# Shaping a nanobody against the RNA-binding protein YcfA

Target, the predicted RNA-binding protein YcfA (HicA-like family, Terrabacteria group): MSPRQFPVCSGTDVVRALEKCGFEVVATRGSHCKLRQFAEDETRTVIVPLHDTLAVGTLASIVRQAGRTSERLRDLL

Starting binder, a nanobody: QVQLQESGGGLVQAGDSLRLSCAASGRTVSDLFVGWFRQAPGKEREFVAASAFKGTYADSVKGRFTISRNNAKNTVYLQMNSLKPEDTAVYYCVAIYNDDDSYSTIPLSDLYWGQGTQVTVSS

Predicted starting complex, target first:
Amino acid sequence: MSPRQFPVCSGTDVVRALEKCGFEVVATRGSHCKLRQFAEDETRTVIVPLHDTLAVGTLASIVRQAGRTSERLRDLL
Amino acid sequence: QVQLQESGGGLVQAGDSLRLSCAASGRTVSDLFVGWFRQAPGKEREFVAASAFKGTYADSVKGRFTISRNNAKNTVYLQMNSLKPEDTAVYYCVAIYNDDDSYSTIPLSDLYWGQGTQVTVSS
């Protein structure tokens, strides 16, 4: 079940939300941004396309990539 | 291959400041996502701070610790202010490449680790 409705948001909005969750931009390749976070038991990686409007499936994938941080990420979108 | 060497640990009093250094070799620090973990005796290792271009911090150190870099010296620093006895630990520098081919979760054991430097804060 997707979170009922993801808000309409840009790649930049998602990057800002991830940064608030403790992720940091580590690289950009083309129109995609790679973010990473050191967590207690793993290093998490999230890839965000820098489109003006992200598709719902893309947002769902980003939330899954955020791992245990995904609840907080959902709250900030 | 990346090698990391920590320095700057020591015995200080509560309220003091201390700056840890993490000197990198084998790769420029500008290519690395660098972090600090710490481990107190009998406790699990915990995240302290990380930086690729900005800094992120554990809640327990936010506002007191600052991570920074000197690219010319290929060194990352952890400035630790207002130290408390609960900050007593061995501090480890860790790193991973910023831009690699990995898109997945990476186990902590796959990171590059320094040897650690002891920080002891007496009351």
């Amino acid at each position: 079940m997707s979170p009922r409705q993801f808000p309409v948001c840009s790649g930049t909005d998602v990057v800002r939300a991830l940064e608030k969750c403790g992720f940091e931009v580590v690289a950009t390749r083309g129109s995609h941004c790679k973010l990473r976070q050191f967590a207690e038991d793993e290093t998490r990686t999230v890839i965000v396309p820098l489109h003006d409007t992200l598709a719902v499936g893309t947002l769902a994938s980003i939330v899954r990539q955020a791992g245990r941080t995904s609840e907080r990420l959902r709250d900030l979108l | 291959q990346v090698q990391l060497q920590e320095s700057g640990g020591g015995l200080v009093q509560a309220g003091d400041s201390l700056r840890l250094s993490c000197a990198a070799s084998g790769r420029t620090v500008s290519d690395l996502f660098v972090g600090w973990f710490r481990q107190a005796p009998g406790k699990e290792r915990e995240f302290v701070a990380a930086s690729a271009f900005k800094g992120t911090y554990a809640d327990s150190v936010k506002g007191r610790f600052t991570i920074s870099r000197n690219n010319a010296k290929n060194t990352v620093y952890l400035q630790m202010n207002s130290l408390k006895p609960e900050d007593t630990a061995v501090y480890y520098c860790v790193a991973i490449y910023n831009d690699d081919d990995s898109y997945s979760t990476i186990p902590l054991s796959d990171l590059y680790w320094g040897q650690g430097t002891q920080v002891t804060v007496s009351s």

Residues are numbered sequentially along each chain, not by an antibody scheme. All structures and binding changes here are computational predictions, and none has been confirmed by measurement.

The site lies mostly on the target's strands and loops. The binder's CDR2 loop meets target E19, E24 and V26. CDR3 runs past basic target residues R29, K34 and R36, then along the target stretch from D41 to I47. Binder F33, F37, F47, A50, V94, I96 and L111 gather around target F38.

Every substitution is in the binder. Each variant is built on the best design so far and compared with it.

## Around target E24 and F38

What does K54Y do in CDR2?

Result: Predicted binding is about the same, and K54 stays. The binder's lysine forms a salt bridge with target E19. Tyrosine instead hydrogen-bonds to and packs against that glutamate, reaches the backbone of target V25, and keeps the backbone hydrogen bond to target E24. These contacts may make up for the lost charge pair.

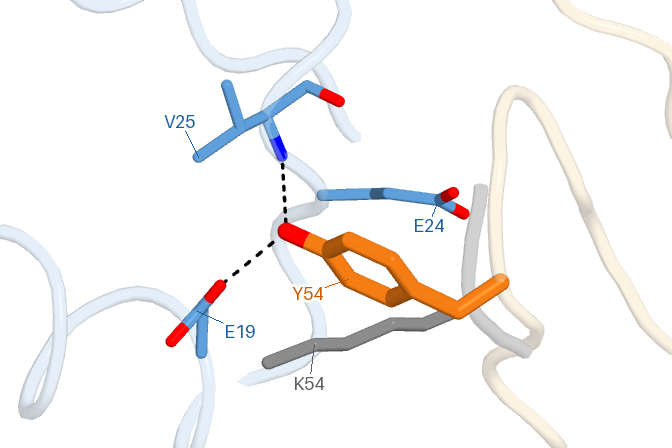
K54Y beside target E19, E24 and V25, with the old side chain gray, the new one orange and target residues blue. Dashes in these pictures mark polar contacts in a single prediction; the discussion ignores those that don't recur across predictions.

What happens when F33Y in CDR1, S51Y in CDR2 and L108N in CDR3 come together?

Result: The variant is predicted to bind more tightly, and all three substitutions are carried forward. Binder Y33 still packs against target V26, R36 and F38, gives up target E24 and Q37, and adds a hydrogen bond to the R36 backbone. Binder N108 lies against target D41 and E42 as leucine did, but also hydrogen-bonds to target T43 and the backbone of A39, E40 and T43. Position 51 only grazes target E24 either way. The new polar groups plausibly help, though no single substitution can take the credit.

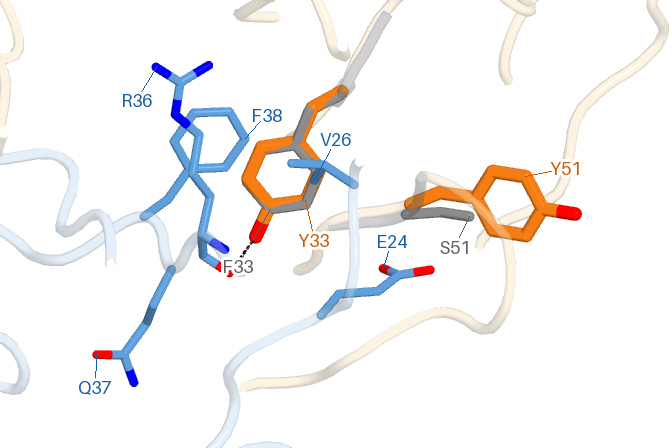
F33Y and S51Y with target E24, V26, R36, Q37 and F38.

How does Y33A fare?

Result: It is expected to reduce affinity sharply, so Y33 stays. Alanine still touches target F38 but loses the packing against target V26 and R36 and the hydrogen bond to the R36 backbone. Binder D99 and D101 also lose their salt bridges to target R29. The ring probably fills space that a methyl group cannot.

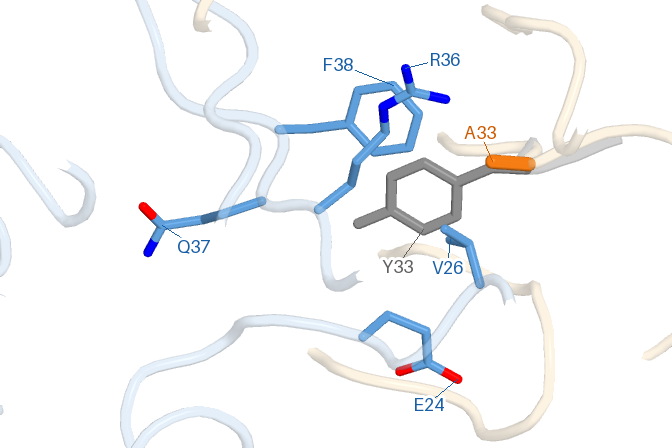
Y33A with target E24, V26, R36, Q37 and F38.

## CDR3 and its neighbours along the target's strands and loops

What follows from Y51S and N108L, both reversions, plus N98D in CDR3?

Result: The predicted effect is negative, and the variant is set aside. Binder D98 trades packing on target V26 for salt bridges to target R29 and K34, while position 51 remains peripheral. Binder L108 makes a backbone hydrogen bond with target D41 but lacks asparagine's bonds to target A39, E40 and T43. That loss may outweigh the new charge pairs, although the effects cannot be separated.

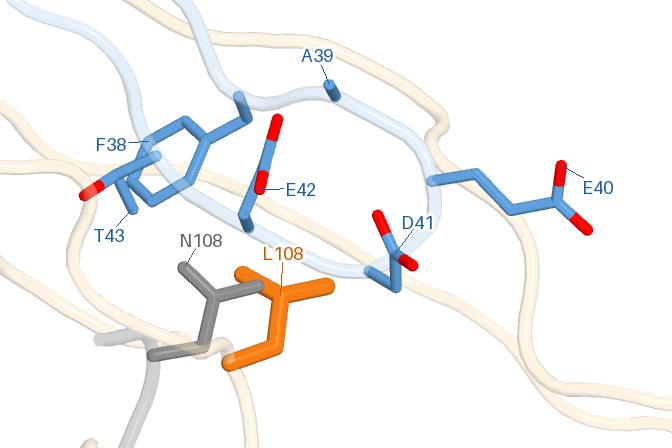
N108L with target F38 through T43.

What does D100Y change?

Result: Little difference in affinity is expected, and D100 is retained. The binder's aspartate forms salt bridges with target K34 and R36, whereas tyrosine holds both through backbone hydrogen bonds. The negative charge therefore seems dispensable.

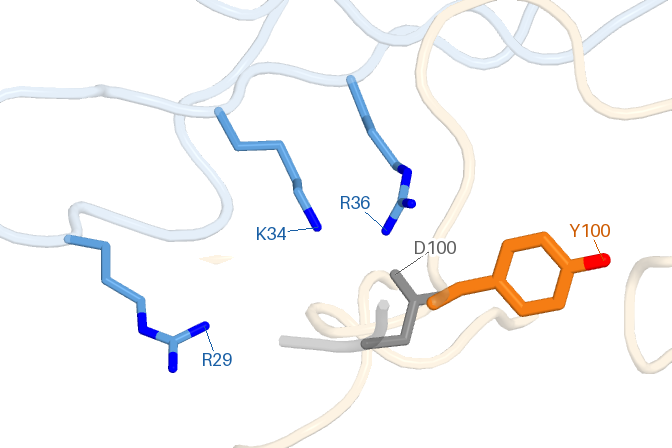
D100Y with target R29, K34 and R36.

How do Y103P and N108Y work together in CDR3?

Result: The pair is expected to hurt and is not kept. Binder Y103 packs against target K34 and I47, while proline merely brushes target T45. Binder Y108 still hydrogen-bonds to the backbone of target A39 and E40 but loses the bonds to target T43. Either loss could matter.

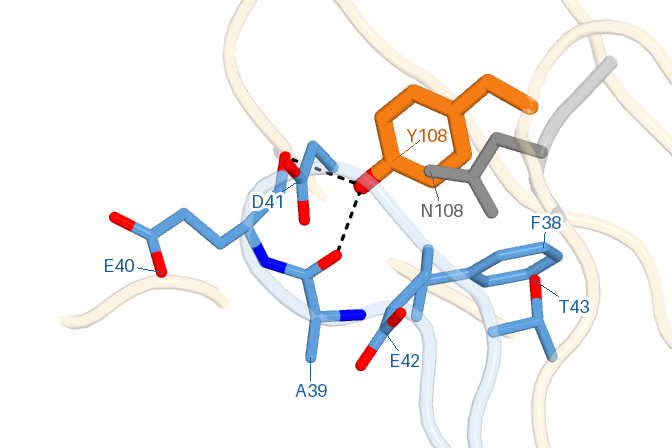
N108Y with target F38 through T43.

What about G55R in CDR2 with S104N in CDR3?

Result: This variant is predicted to bind much more weakly and is dropped. Binder G55 and S104 make backbone hydrogen bonds with target E24 and T45, respectively. The variant cannot be placed reliably on the target, so its contacts are unknown. Larger side chains might disturb these close approaches.

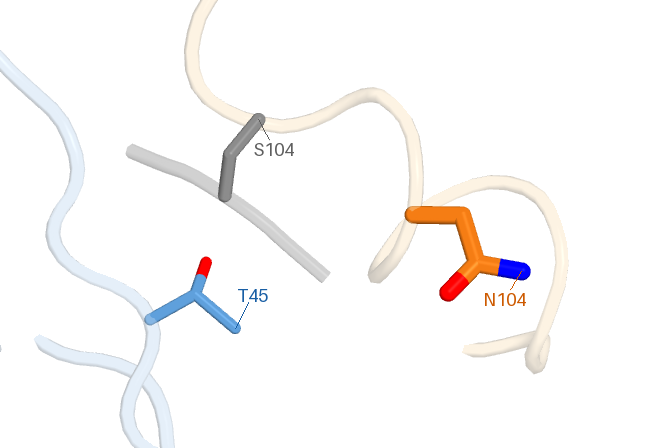
S104N near target T45, with the variant laid onto the earlier design's pose.

What is the effect of D101E?

Result: Predicted affinity hardly moves, so D101 remains. The binder's aspartate pairs with target R29, but the longer glutamate finds no lasting partner. This salt bridge appears to contribute little.

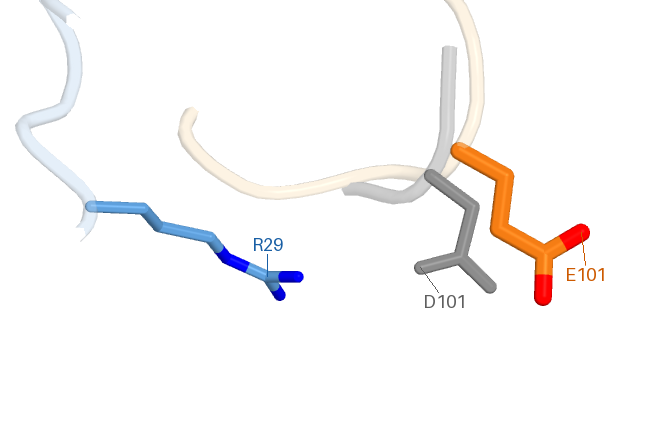
D101E beside target R29.

How does the binder respond to G35M in CDR1 with D99W and D101Q in CDR3?

Result: A large loss of affinity is expected, and none is kept. Beforehand, binder G35 just grazes target F38, both aspartates pair with target R29, and D99 packs on target A27. No dependable pose emerges for the variant. Methionine might crowd the pocket around target F38, or the CDR3 changes might unsettle that loop, but the cause is unresolved.

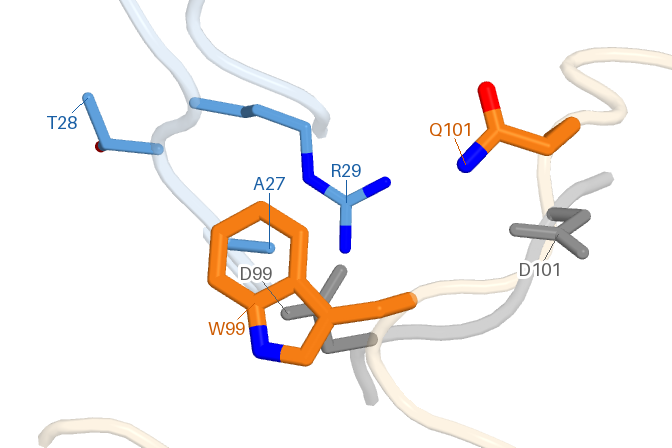
D99W and D101Q with target A27, T28 and R29.

What does T105Q do?

Result: The predicted effect is roughly neutral, leaving T105 in place. The binder's threonine packs against target E42 and R44, and glutamine keeps only E42. The contact with R44 seems to be optional.

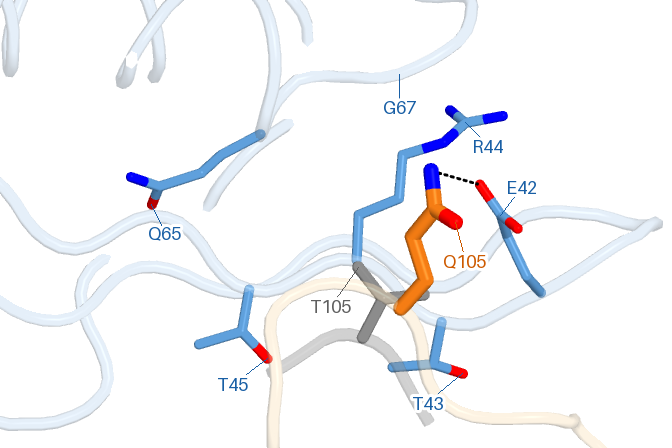
T105Q with target E42 through T45, Q65 and G67.

And D99E?

Result: It is expected neither to help nor to hurt appreciably, and D99 stays. Glutamate still packs on target A27 but loses the salt bridge to target R29, as does binder D101. Charge pairing with R29 again looks unimportant, perhaps because water competes well for such exposed groups.

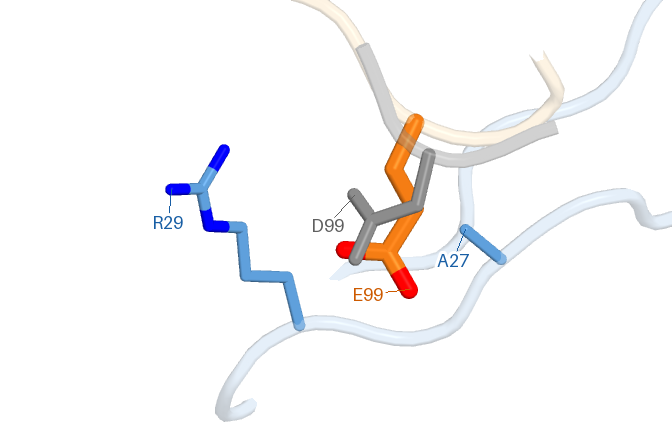
D99E with target A27 and R29.

## CDR2 and CDR3 across the target's sheet

What comes of combining A52H, D100F and T105N?

Result: The predicted effect is strongly negative, and the combination is discarded. Binder H52 keeps the backbone hydrogen bond to target E24 but shifts its packing from E24 to V26, which binder F53 stops touching. Binder F100 replaces polar bonds to target K34 and R36 with packing on target R29, K34 and I47. Binder N105 adds hydrogen bonds to target E42 and the T45 backbone. Since tyrosine at 100 and glutamine at 105 are each tolerated, bulk at 52 is a suspect, though untested alone.

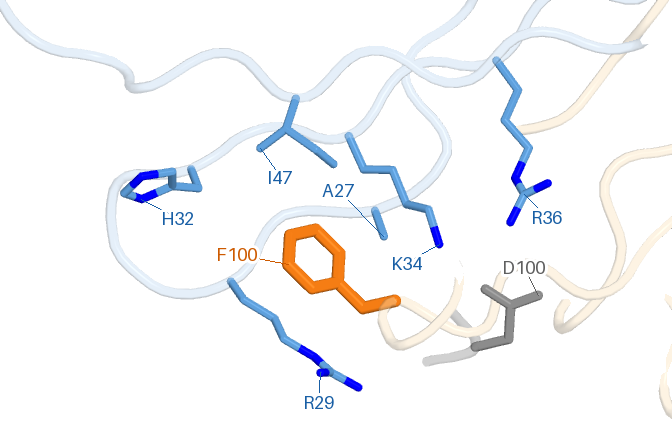
D100F with target A27, R29, H32, K34, R36 and I47.

How do A52L, Y103T and T105Q fare?

Result: Together they are expected to hurt badly and are not adopted. Binder L52 extends its packing to target V26, and binder F53 again loses that contact. Binder T103 keeps target I47 but not K34, while binder Q105 gains hydrogen bonds to the backbone of target T45 and of Q65, a helix residue. T105Q alone is about neutral, which points toward the larger residue at 52, the smaller one at 103, or both.

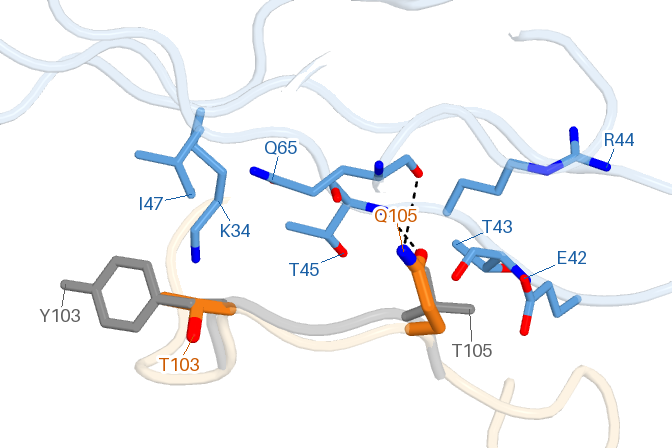
T105Q and Y103T with target K34, E42 through T45, I47 and Q65.

What does F53R do in CDR2?

Result: It is expected to enhance affinity and joins the best design so far. Arginine keeps the backbone hydrogen bond to target E24 and the packing on target V25, but lets go of V26. Binder T56 now packs on target E24. The contacts do not clearly explain the gain. A positive charge may suit the surroundings of target E19 and E24, although arginine forms no salt bridge.

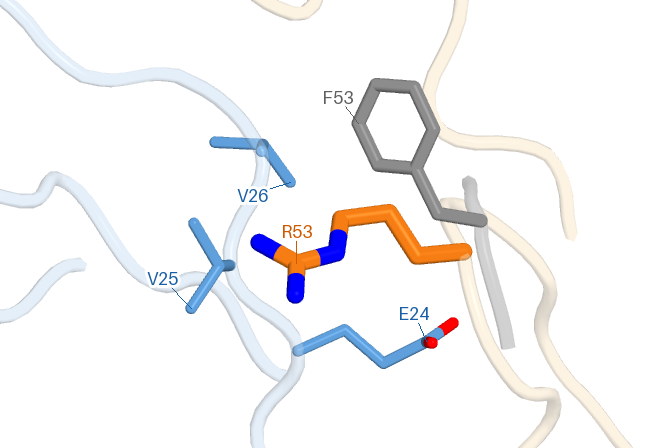
F53R with target E24, V25 and V26.

## The CDR3 stretch facing target F38 through Q65

What happens with L111V?

Result: Binding is predicted to be far weaker, so L111 stays. The binder's leucine packs on target F38, while the shorter valine makes no steady contact. Binder S102 and S104 also lose backbone hydrogen bonds to target R36 and T45. Leucine's reach may both enclose F38 and steady CDR3.

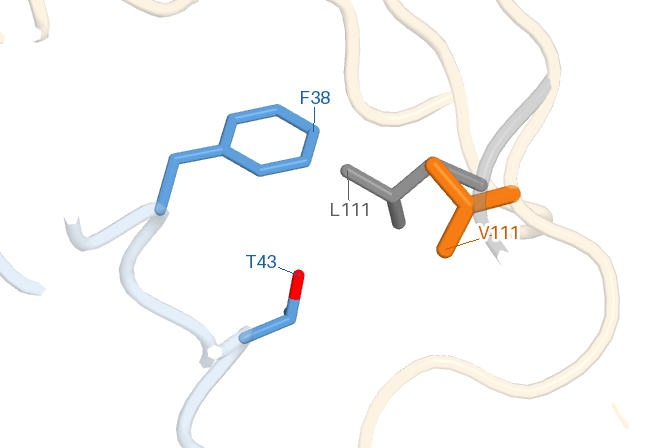
L111V with target F38 and T43.

How does S104P with T105A perform?

Result: The pair is expected to help, and both are carried forward. Binder P104 makes a backbone-to-backbone hydrogen bond with target T45, where serine also bonded, and adds packing on target Q65. Binder A105 keeps target E42 but releases R44. Binder N98 gains backbone hydrogen bonds to target K34 and R36, even as D99 and D100 lose their salt bridges. Proline may stiffen the loop in a useful shape, but neither substitution is tested alone.

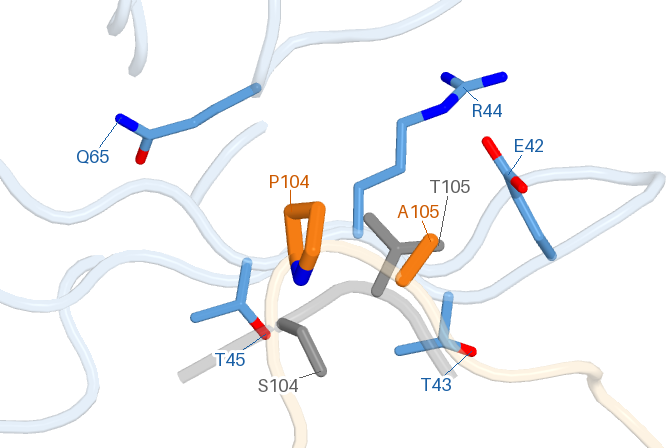
S104P and T105A with target E42 through T45 and Q65.

What do Y103F and L111S do together?

Result: They are expected to reduce affinity greatly and are left out. In the best design so far, binder Y103 packs on target T45, I47 and Q65 and hydrogen-bonds to Q65, while binder L111 packs on target F38 and T43. The variant yields no trustworthy pose. Given L111V, a small polar residue at 111 is a likely cause, though losing the tyrosine hydroxyl may contribute.

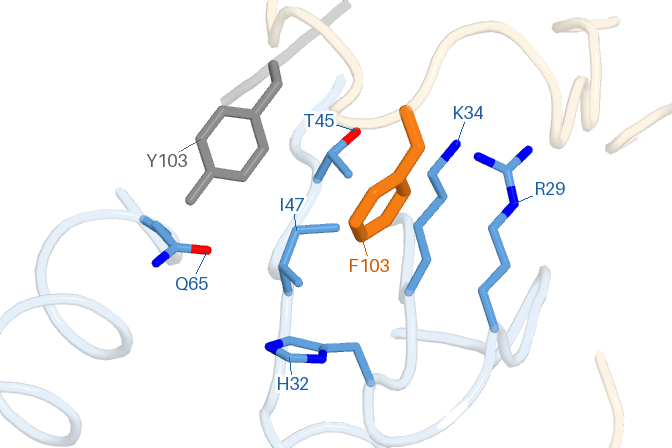
Y103F near target R29, H32, K34, T45, I47 and Q65, with the variant laid onto the earlier design's pose.

## What this target wants

The best design overall carries F33Y, S51Y, F53R, S104P, T105A and L108N. It has a confidently modelled interface and is predicted to bind much more tightly than the starting nanobody.

Its sequence: QVQLQESGGGLVQAGDSLRLSCAASGRTVSDLYVGWFRQAPGKEREFVAAYARKGTYADSVKGRFTISRNNAKNTVYLQMNSLKPEDTAVYYCVAIYNDDDSYPAIPNSDLYWGQGTQVTVSS

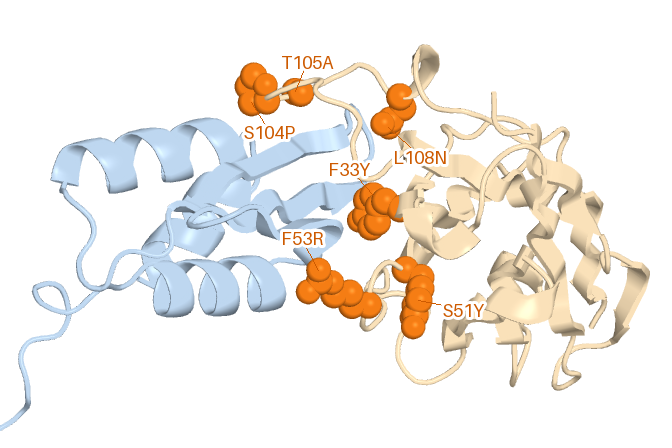
The whole final complex, with the target pale blue, the binder pale orange and side chains that differ from the start as orange spheres.

The predictions favor a hydrophobic enclosure for target F38, with a large aromatic residue at binder position 33 and leucine at 111. Single substitutions give the clearest evidence here: Y33A and L111V are each expected to be very costly.

In CDR2, they favor arginine at 53 and preserved backbone hydrogen bonds to target E24. Keeping binder A52 and G55 small looks prudent, though that evidence comes from combined substitutions.

With the same caveat, they favor tyrosine at binder 103 against target I47 and Q65, proline at 104 beside target T45 with alanine at 105, and asparagine at 108 to hydrogen-bond with target A39, E40 and T43.

Salt bridges to target R29, K34 and R36 appear expendable, while the best design holds K34 and R36 through backbone hydrogen bonds. The predictions argue against shrinking the side chains around target F38 and, less firmly, against adding bulk at binder 52 or 55 or giving up the tyrosine at 103.